The target is Type-1A pilin from Hafnia.

Target sequence: MSLNKSVLCLALSLAAFSQCSMAKDGTINFTGSIVESPCVVSRDTQYQDVNLGEVQSSTFVQAKDTSAFKDFNIDLEECNTTTLKNANVTFRGTSDDIDTDLLAVGGEAGAAKGVGIEITDQSGAIVSMNKASSDMSLVNGQNILYFKARYKATKVPVVSGHANAQADFQIAYK

Starting nanobody, numbered sequentially rather than by an antibody scheme: QVQLVESGGGLVQPGRSLRLSCAASGYTDSIGLMAWYRQAPGKQRELVASIISDDKRKYADSVKGRFTISRDNGKNTVYLQMNSLKPEDTAVYYCNVLNRDYWGQGTQVTVSS

Backbone model:
Amino acid sequence: MSLNKSVLCLALSLAAFSQCSMAKDGTINFTGSIVESPCVVSRDTQYQDVNLGEVQSSTFVQAKDTSAFKDFNIDLEECNTTTLKNANVTFRGTSDDIDTDLLAVGGEAGAAKGVGIEITDQSGAIVSMNKASSDMSLVNGQNILYFKARYKATKVPVVSGHANAQADFQIAYK
Amino acid sequence: QVQLVESGGGLVQPGRSLRLSCAASGYTDSIGLMAWYRQAPGKQRELVASIISDDKRKYADSVKGRFTISRDNGKNTVYLQMNSLKPEDTAVYYCNVLNRDYWGQGTQVTVSS
């Protein structure tokens, strides 16, 4: 009549086992952010035409010869620079086959050949197609992102014709 | 290098006028964008007015109809005519021409009775 003490030791071992089953089997890390646009692109500059003018083909004597610059800008409104204080711009479009920094012109019958469109920032630094520009500092409220555009010869003699192109733009804030 | 010299600030009564000037030197080419900014005490710098090479002008809403930006086409000089001045126009005024990281000492405008 002294076998009842053995049952008590087994009950204590079962309680210790239940704590081990609470260990985690793995970790999932969720990352991300919720953002608002720091600025509003003004309607007047969101969709715009830039007239590069009529340029004589004789202006282009050798490759890399250029026309005069024409200004254009992207106006930002209601900027909040509490968190994000800089912007850059990517111009997206078809690159010239010879000089991939340039926006391709033409593609239709009667189009000019041997030129592309060069975009620069205010300092004259090239803004390559499909690549981000240098960062531009923002202030609260209104900002002006200023660019210049011109024709640039890729091959001579340049063939005269219409020299039209289209690009989209995307602004990154940082 | 590039030099920006602002002038024409001062102490004036509300409702009066001032004309600011900015001379830019150290450039070999004509300047495309010229602009006026201001910074009031304890506030961040803000754009006041801008003018580009084809004389297209833009103004902050707070100054529209009261301020006029202009430039001398033969000189790299920009002007800001400030009419109907208000106490809230009190600030240091800066011009900027090409690089937003180049800031002069500015010119103080104080509007008070």
């Amino acid at each position: 009549m002294s076998l009842n003490k053995s049952v008590l030791c087994l009950a204590l071992s079962l309680a210790a086992f239940s704590q081990c089953s609470m260990a985690k089997d793995g970790t999932i890390n969720f990352t991300g952010s919720i953002v608002e646009s720091p600025c509003v692109v003004s309607r007047d500059t969101q969709y715009q035409d830039v007239n590069l003018g009529e340029v004589q083909s004789s202006t282009f004597v050798q490759a890399k010869d250029t026309s005069a610059f024409k200004d254009f800008n992207i106006d930002l409104e209601e900027c909040n620079t509490t968190t994000l204080k800089n912007a850059n711009v990517t111009f997206r479009g078809t690159s010239d086959d010879i000089d991939t920094d340039l926006l391709a012109v033409g593609g239709e019958a009667g189009a000019a050949k041997g030129v592309g469109i060069e975009i620069t920032d205010q300092s004259g630094a090239i803004v390559s197609m499909n690549k981000a520009s240098s960062d531009m500092s923002l202030v609260n409220g209104q900002n002006i992102l200023y660019f210049k555009a011109r024709y640039k010869a890729t091959k001579v003699p340049v063939v005269s014709g219409h020299a039209n192109a289209q690009a989209d733009f995307q602004i990154a804030y940082k | 290098q590039v030099q920006l010299v602002e002038s024409g600030g001062g102490l004036v009564q509300p409702g009066r006028s001032l004309r600011l000037s900015c001379a830019a030197s150290g450039y070999t080419d004509s300047i495309g964008l010229m602009a006026w900014y201001r910074q009031a005490p304890g506030k961040q710098r803000e754009l006041v007015a801008s003018i580009i090479s084809d004389d297209k002008r833009k103004y902050a809403d707070s100054v529209k109809g009261r301020f006029t930006i202009s430039r001398d086409n033969g000189k790299n000089t920009v002007y800001l005519q400030m009419n109907s001045l208000k106490p809230e126009d009190t600030a240091v005024y800066y011009c900027n021409v090409l690089n937003r990281d180049y800031w002069g000492q500015g010119t103080q405008v104080t509007v008070s009775s």

All structures and binding outcomes described here are computed, not measured.

Step 1 makes the CDR1 substitution Leu33Tyr, and computed binding stays about level. Leucine lies against target Ile144 and Tyr146, whereas tyrosine keeps Tyr146 and exchanges Ile144 for Gln122. Binder Leu98 meanwhile shifts its packing from target Gln122 to Tyr146. Contacts seem to be redistributed without net gain, and the starting sequence remains the working design.

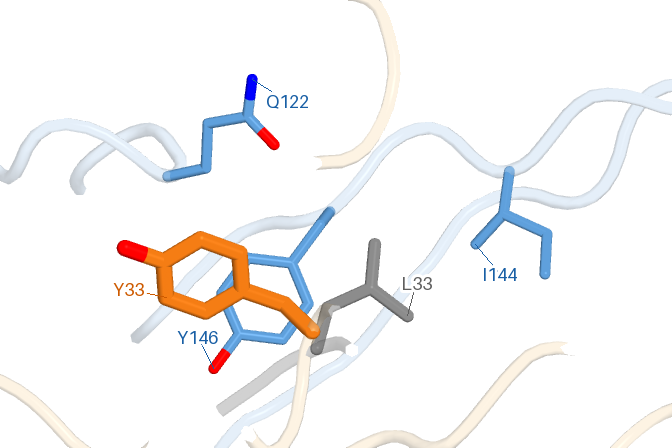
Leu33Tyr, with the old side chain gray, the new one orange, and target Gln122, Ile144 and Tyr146 blue. Throughout, dashed lines are the polar contacts of just the one model drawn; only those that persist from model to model count as bonds in the text.

With Gly32Leu in step 2, computed binding goes down. This CDR1 glycine only grazes target Asp71 and Tyr146, and the variant cannot be placed reliably on the target. The loop may need glycine's small size or backbone flexibility.

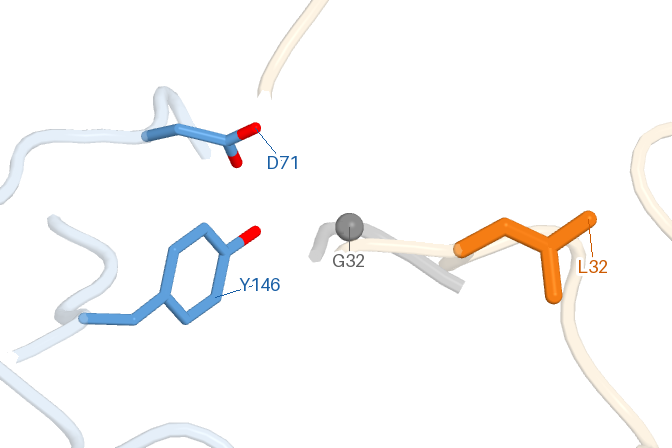
Gly32Leu laid onto the earlier design's pose, beside target Asp71 and Tyr146.

Step 3, Asp101Ile in CDR3, is expected to reduce affinity. The aspartate makes only marginal contact with target Ser137, and the isoleucine variant has no dependable binding mode. So faint a contact does not explain the loss.

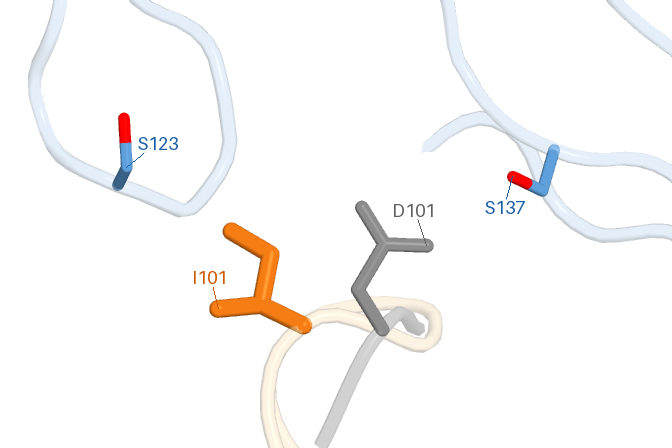
Asp101Ile laid onto the earlier design's pose, with target Ser123 and Ser137.

Step 4 tries Asp101Gly, and computed binding falls. The complex is again uncertain. Since both a hydrophobic side chain and none at all fare worse, the aspartate near target Ser137 may contribute through its polarity or by shaping CDR3.

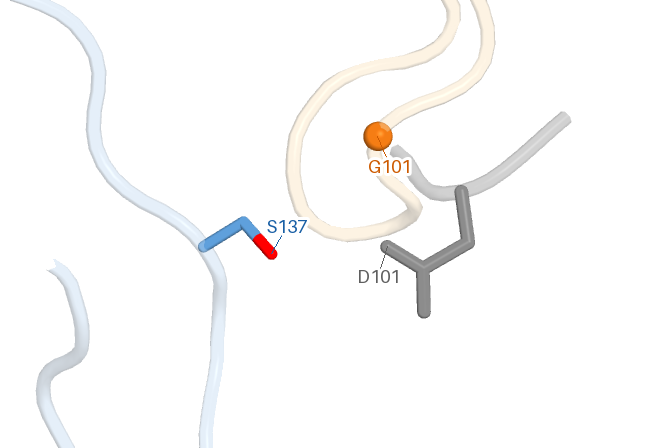
Asp101Gly beside target Ser137.

Ser50Met, in CDR2, lowers computed binding in step 5. Serine scarcely reaches target Ile144. A longer nonpolar side chain could in principle cover that residue, but no reliable complex emerges, perhaps because methionine lacks room among its present neighbors.

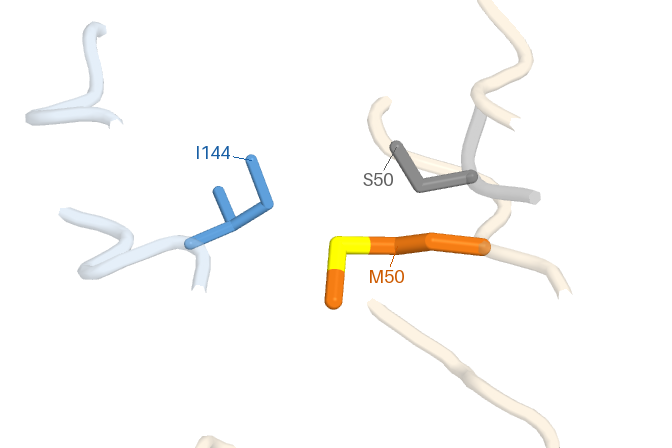
Ser50Met beside target Ile144.

Step 6 combines Leu33Tyr + Ser53Asp + Tyr59Lys + Val97Ala, and computed binding goes down. Beforehand, Leu33 rests on target Ile144 and Tyr146, Ser53 hydrogen-bonds to target Asp71, Tyr59 brushes target Gln142, and the Val97 backbone bonds to target Gln122. The variant's contacts cannot be assigned. Repulsion between Asp53 and target Asp71 is plausible, but that substitution is not tested alone.

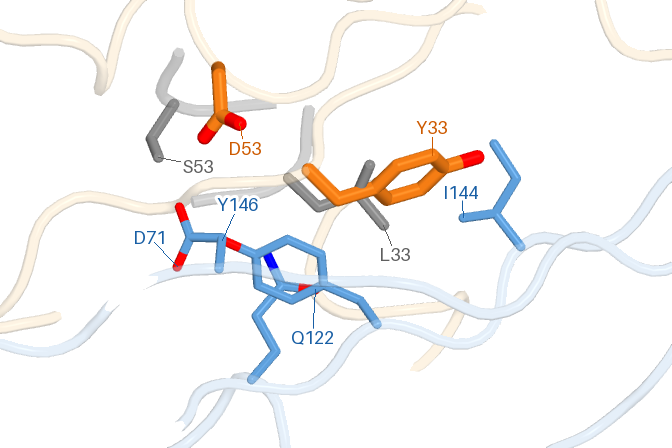
Leu33Tyr and Ser53Asp with target Asp71, Gln122, Ile144 and Tyr146.

In step 7, Gly32Phe + Ile52Tyr + Val97Thr + Leu98Asn is expected to reduce affinity. In the working design, Gly32 and Ile52 lie by target Tyr146, while Val97 and Leu98 make backbone hydrogen bonds to target Gln122. The variant has no convincing placement. Crowding by two new rings or added polarity in CDR3 could be responsible.

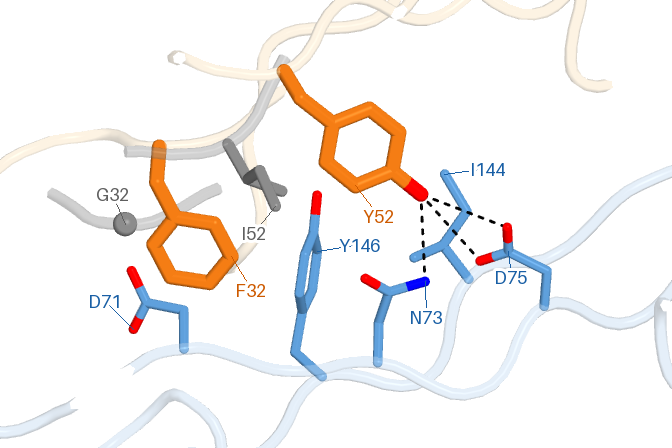
Ile52Tyr and Gly32Phe with target Asp71, Asn73, Asp75, Ile144 and Tyr146.

Step 8 introduces Ser53Arg + Leu98Gly + Asn99Arg + Arg100Lys, leaving computed binding essentially unchanged. Arg53 replaces serine's hydrogen bond to target Asp71 with packing and a salt bridge, and binder Ile52 gains contact with target Asn73. Gly98 loses leucine's hold on target Gln122, Arg99 finds no lasting partner, and Lys100 rests against target Ser137 where arginine bonded to the backbone. Gains in CDR2 may offset losses in CDR3, and none of the substitutions is kept.

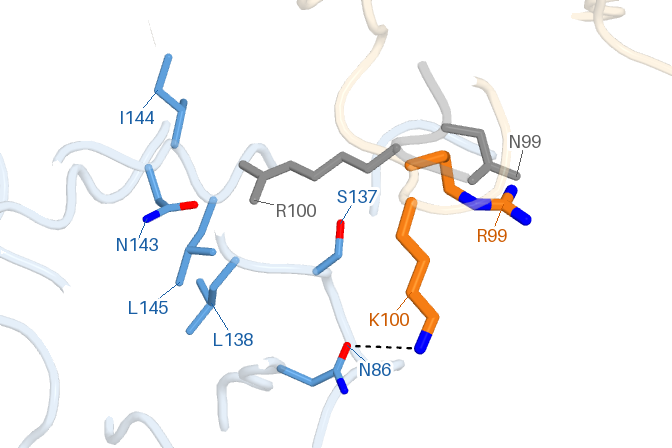
Arg100Lys and Asn99Arg with nearby target residues, including Ser137, Ile144 and Leu145.

Step 9 is Leu33Lys, and computed binding drops. Leucine's contacts with target Ile144 and Tyr146 give way to an ill-defined complex. As tyrosine is tolerated here, the likely difficulty is placing a charge against this hydrophobic patch.

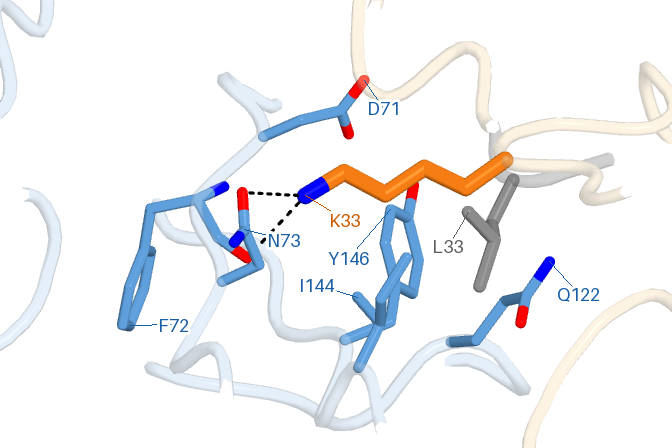
Leu33Lys with nearby target residues, including Gln122, Ile144 and Tyr146.

With Asp29Tyr + Leu33Gly + Ser50Met + Lys56Arg in step 10, computed binding goes up. Gly33 gives up leucine's packing on target Ile144 and Tyr146 and makes a backbone hydrogen bond to target Gln122. Met50 now covers Ile144, while binder Leu98 moves its packing from Gln122 to Tyr146. Arg56 hydrogen-bonds to target Asn73, where lysine had no stable partner, and position 29 remains unengaged. Binder Asn99 gains a backbone bond with target Ser137 and contact with Leu145.

Because Ser50Met alone is unfavorable, removing the Leu33 side chain may make room for methionine, although no single substitution can be credited. All four enter the working design.

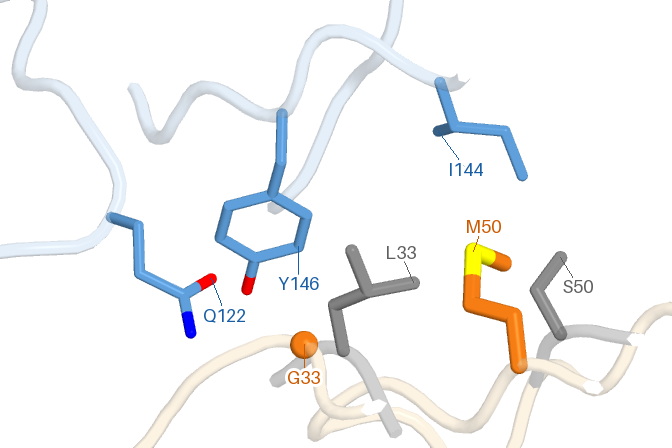
Leu33Gly and Ser50Met with target Gln122, Ile144 and Tyr146.

Step 11, Ser53Leu, is expected to reduce affinity sharply. Serine hydrogen-bonds to target Asp71, and the leucine variant cannot be positioned with confidence. Replacing a small hydroxyl with nonpolar bulk probably removes that bond and crowds the carboxylate.

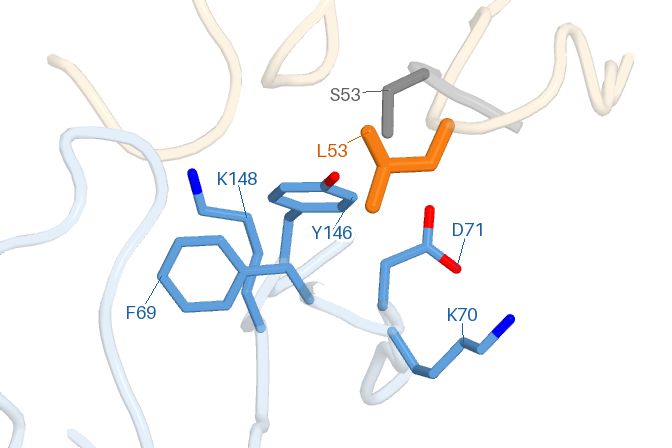
Ser53Leu with target Phe69, Lys70, Asp71, Tyr146 and Lys148.

In step 12, Ile52Asn sends computed binding up by a large margin. Asparagine preserves this CDR2 position's packing against target Asp71 and Tyr146 and adds a hydrogen bond to Asn73. An amide of similar size seems to suit this polar stretch of strand better than a hydrocarbon. In CDR1, Tyr29 now meets target Gln122 and Ser123, and the Gly32 backbone bonds to Gln122. Binder Gln44 loses its packing on target Asn140, and binder Asn99 its backbone bond with target Ser137. Asn52 joins the working design.

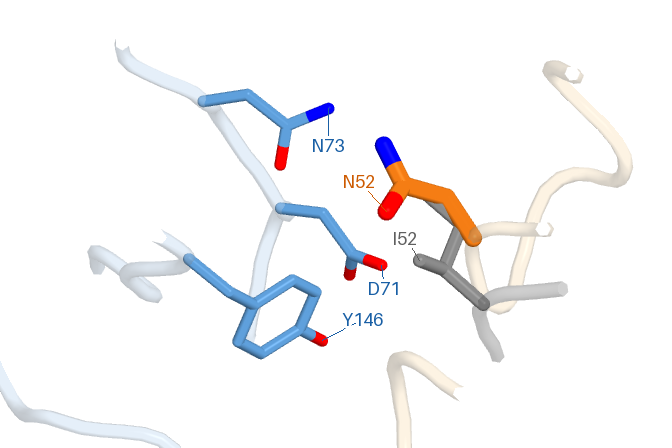
Ile52Asn with target Asp71, Asn73 and Tyr146.

Leu98Thr follows in step 13, and computed binding falls steeply. This CDR3 leucine lies against target Ile144 and Tyr146, its backbone bonded to Gln122, whereas the threonine variant yields no trustworthy complex. A shorter, polar side chain probably covers the patch poorly. Glycine was tolerated here in step 8, but with other substitutions and with binder Leu33 still available to cover the same residues.

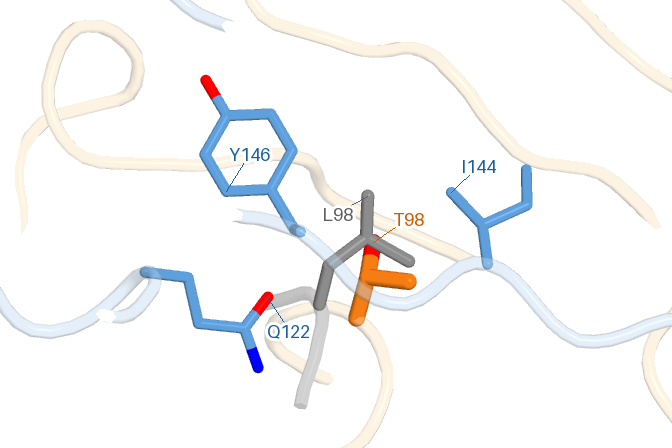
Leu98Thr with target Gln122, Ile144 and Tyr146.

Step 14 makes Ser53Tyr, which is expected to reduce affinity greatly. The backbone hydrogen bond to target Asp71 survives, but the side-chain bond does not. Binder Tyr29 and Gly32 also lose their contacts with target Gln122. Tyrosine's hydroxyl probably sits too far out to replace serine's, and its ring may displace CDR1.

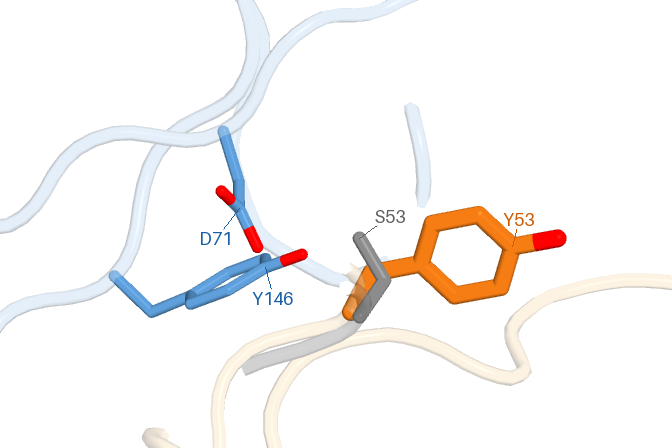
Ser53Tyr with target Asp71 and Tyr146.

Step 15, Arg100Leu in CDR3, is expected to enhance affinity. Both side chains lie against target Gln122. Binder Asn52 gains a hydrogen bond to target Asp71 but loses its packing on Tyr146. Binder Tyr29 parts from target Gln122, and binder Asp101 loses a hydrogen bond to target Ser137. These exchanges do not clearly explain the gain, though leucine may offer similar packing without the cost of confining a long, charged side chain. The substitution is kept.

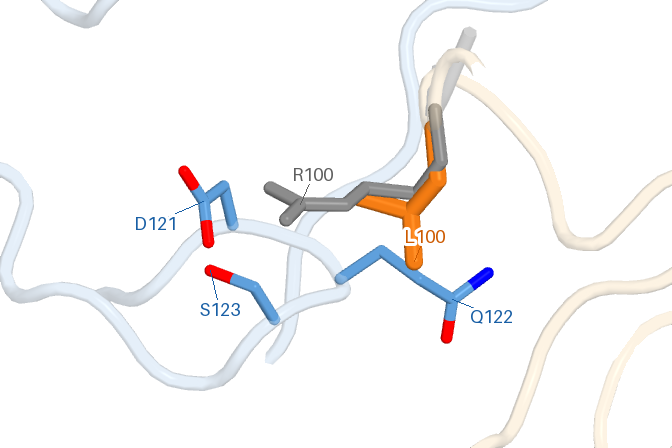
Arg100Leu with target Asp121, Gln122 and Ser123.

The best design overall carries Asp29Tyr + Leu33Gly + Ser50Met + Ile52Asn + Lys56Arg + Arg100Leu. Its computed binding is far above that of the starting nanobody, and its interface is predicted with confidence.

Final sequence: QVQLVESGGGLVQPGRSLRLSCAASGYTYSIGGMAWYRQAPGKQRELVAMINSDDRRKYADSVKGRFTISRDNGKNTVYLQMNSLKPEDTAVYYCNVLNLDYWGQGTQVTVSS

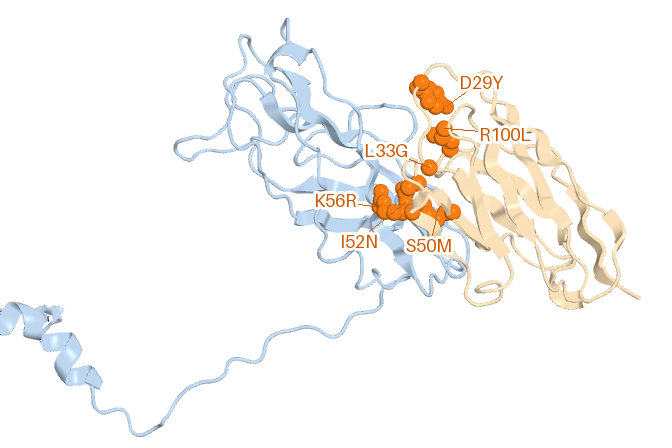
The whole final complex, with the target pale blue, the binder pale orange and side chains that differ from the start as orange spheres.

The predictions favor a binder that covers target Ile144 and Tyr146 with nonpolar side chains and meets the adjacent Asp71, Asn73 and Asp75 with polar ones. Binder Leu98 and Met50 supply the cover, together with framework Leu47, although Met50 is favored only in the combination that includes Gly33. In CDR2, compact hydrogen-bonding residues are preferred: Asn52 engages target Asp71 and Asn73, and Ser53 holds Asp71 through both backbone and side chain. Binder Arg56 and Lys58 add salt bridges to target Asp71 and Asp75, respectively. Target Gln122 provides a further anchor, bonded by the backbones of binder Gly32, Gly33 and Leu98 and flanked by the nonpolar Val97 and Leu100.

On the binder, the predictions disfavor bulk at position 32, lysine at 33, leucine or tyrosine at 53, threonine at 98, and isoleucine or glycine in place of Asp101. These preferences can depend on neighboring residues, so a substitution that lowers computed binding alone may still belong in a favorable combination.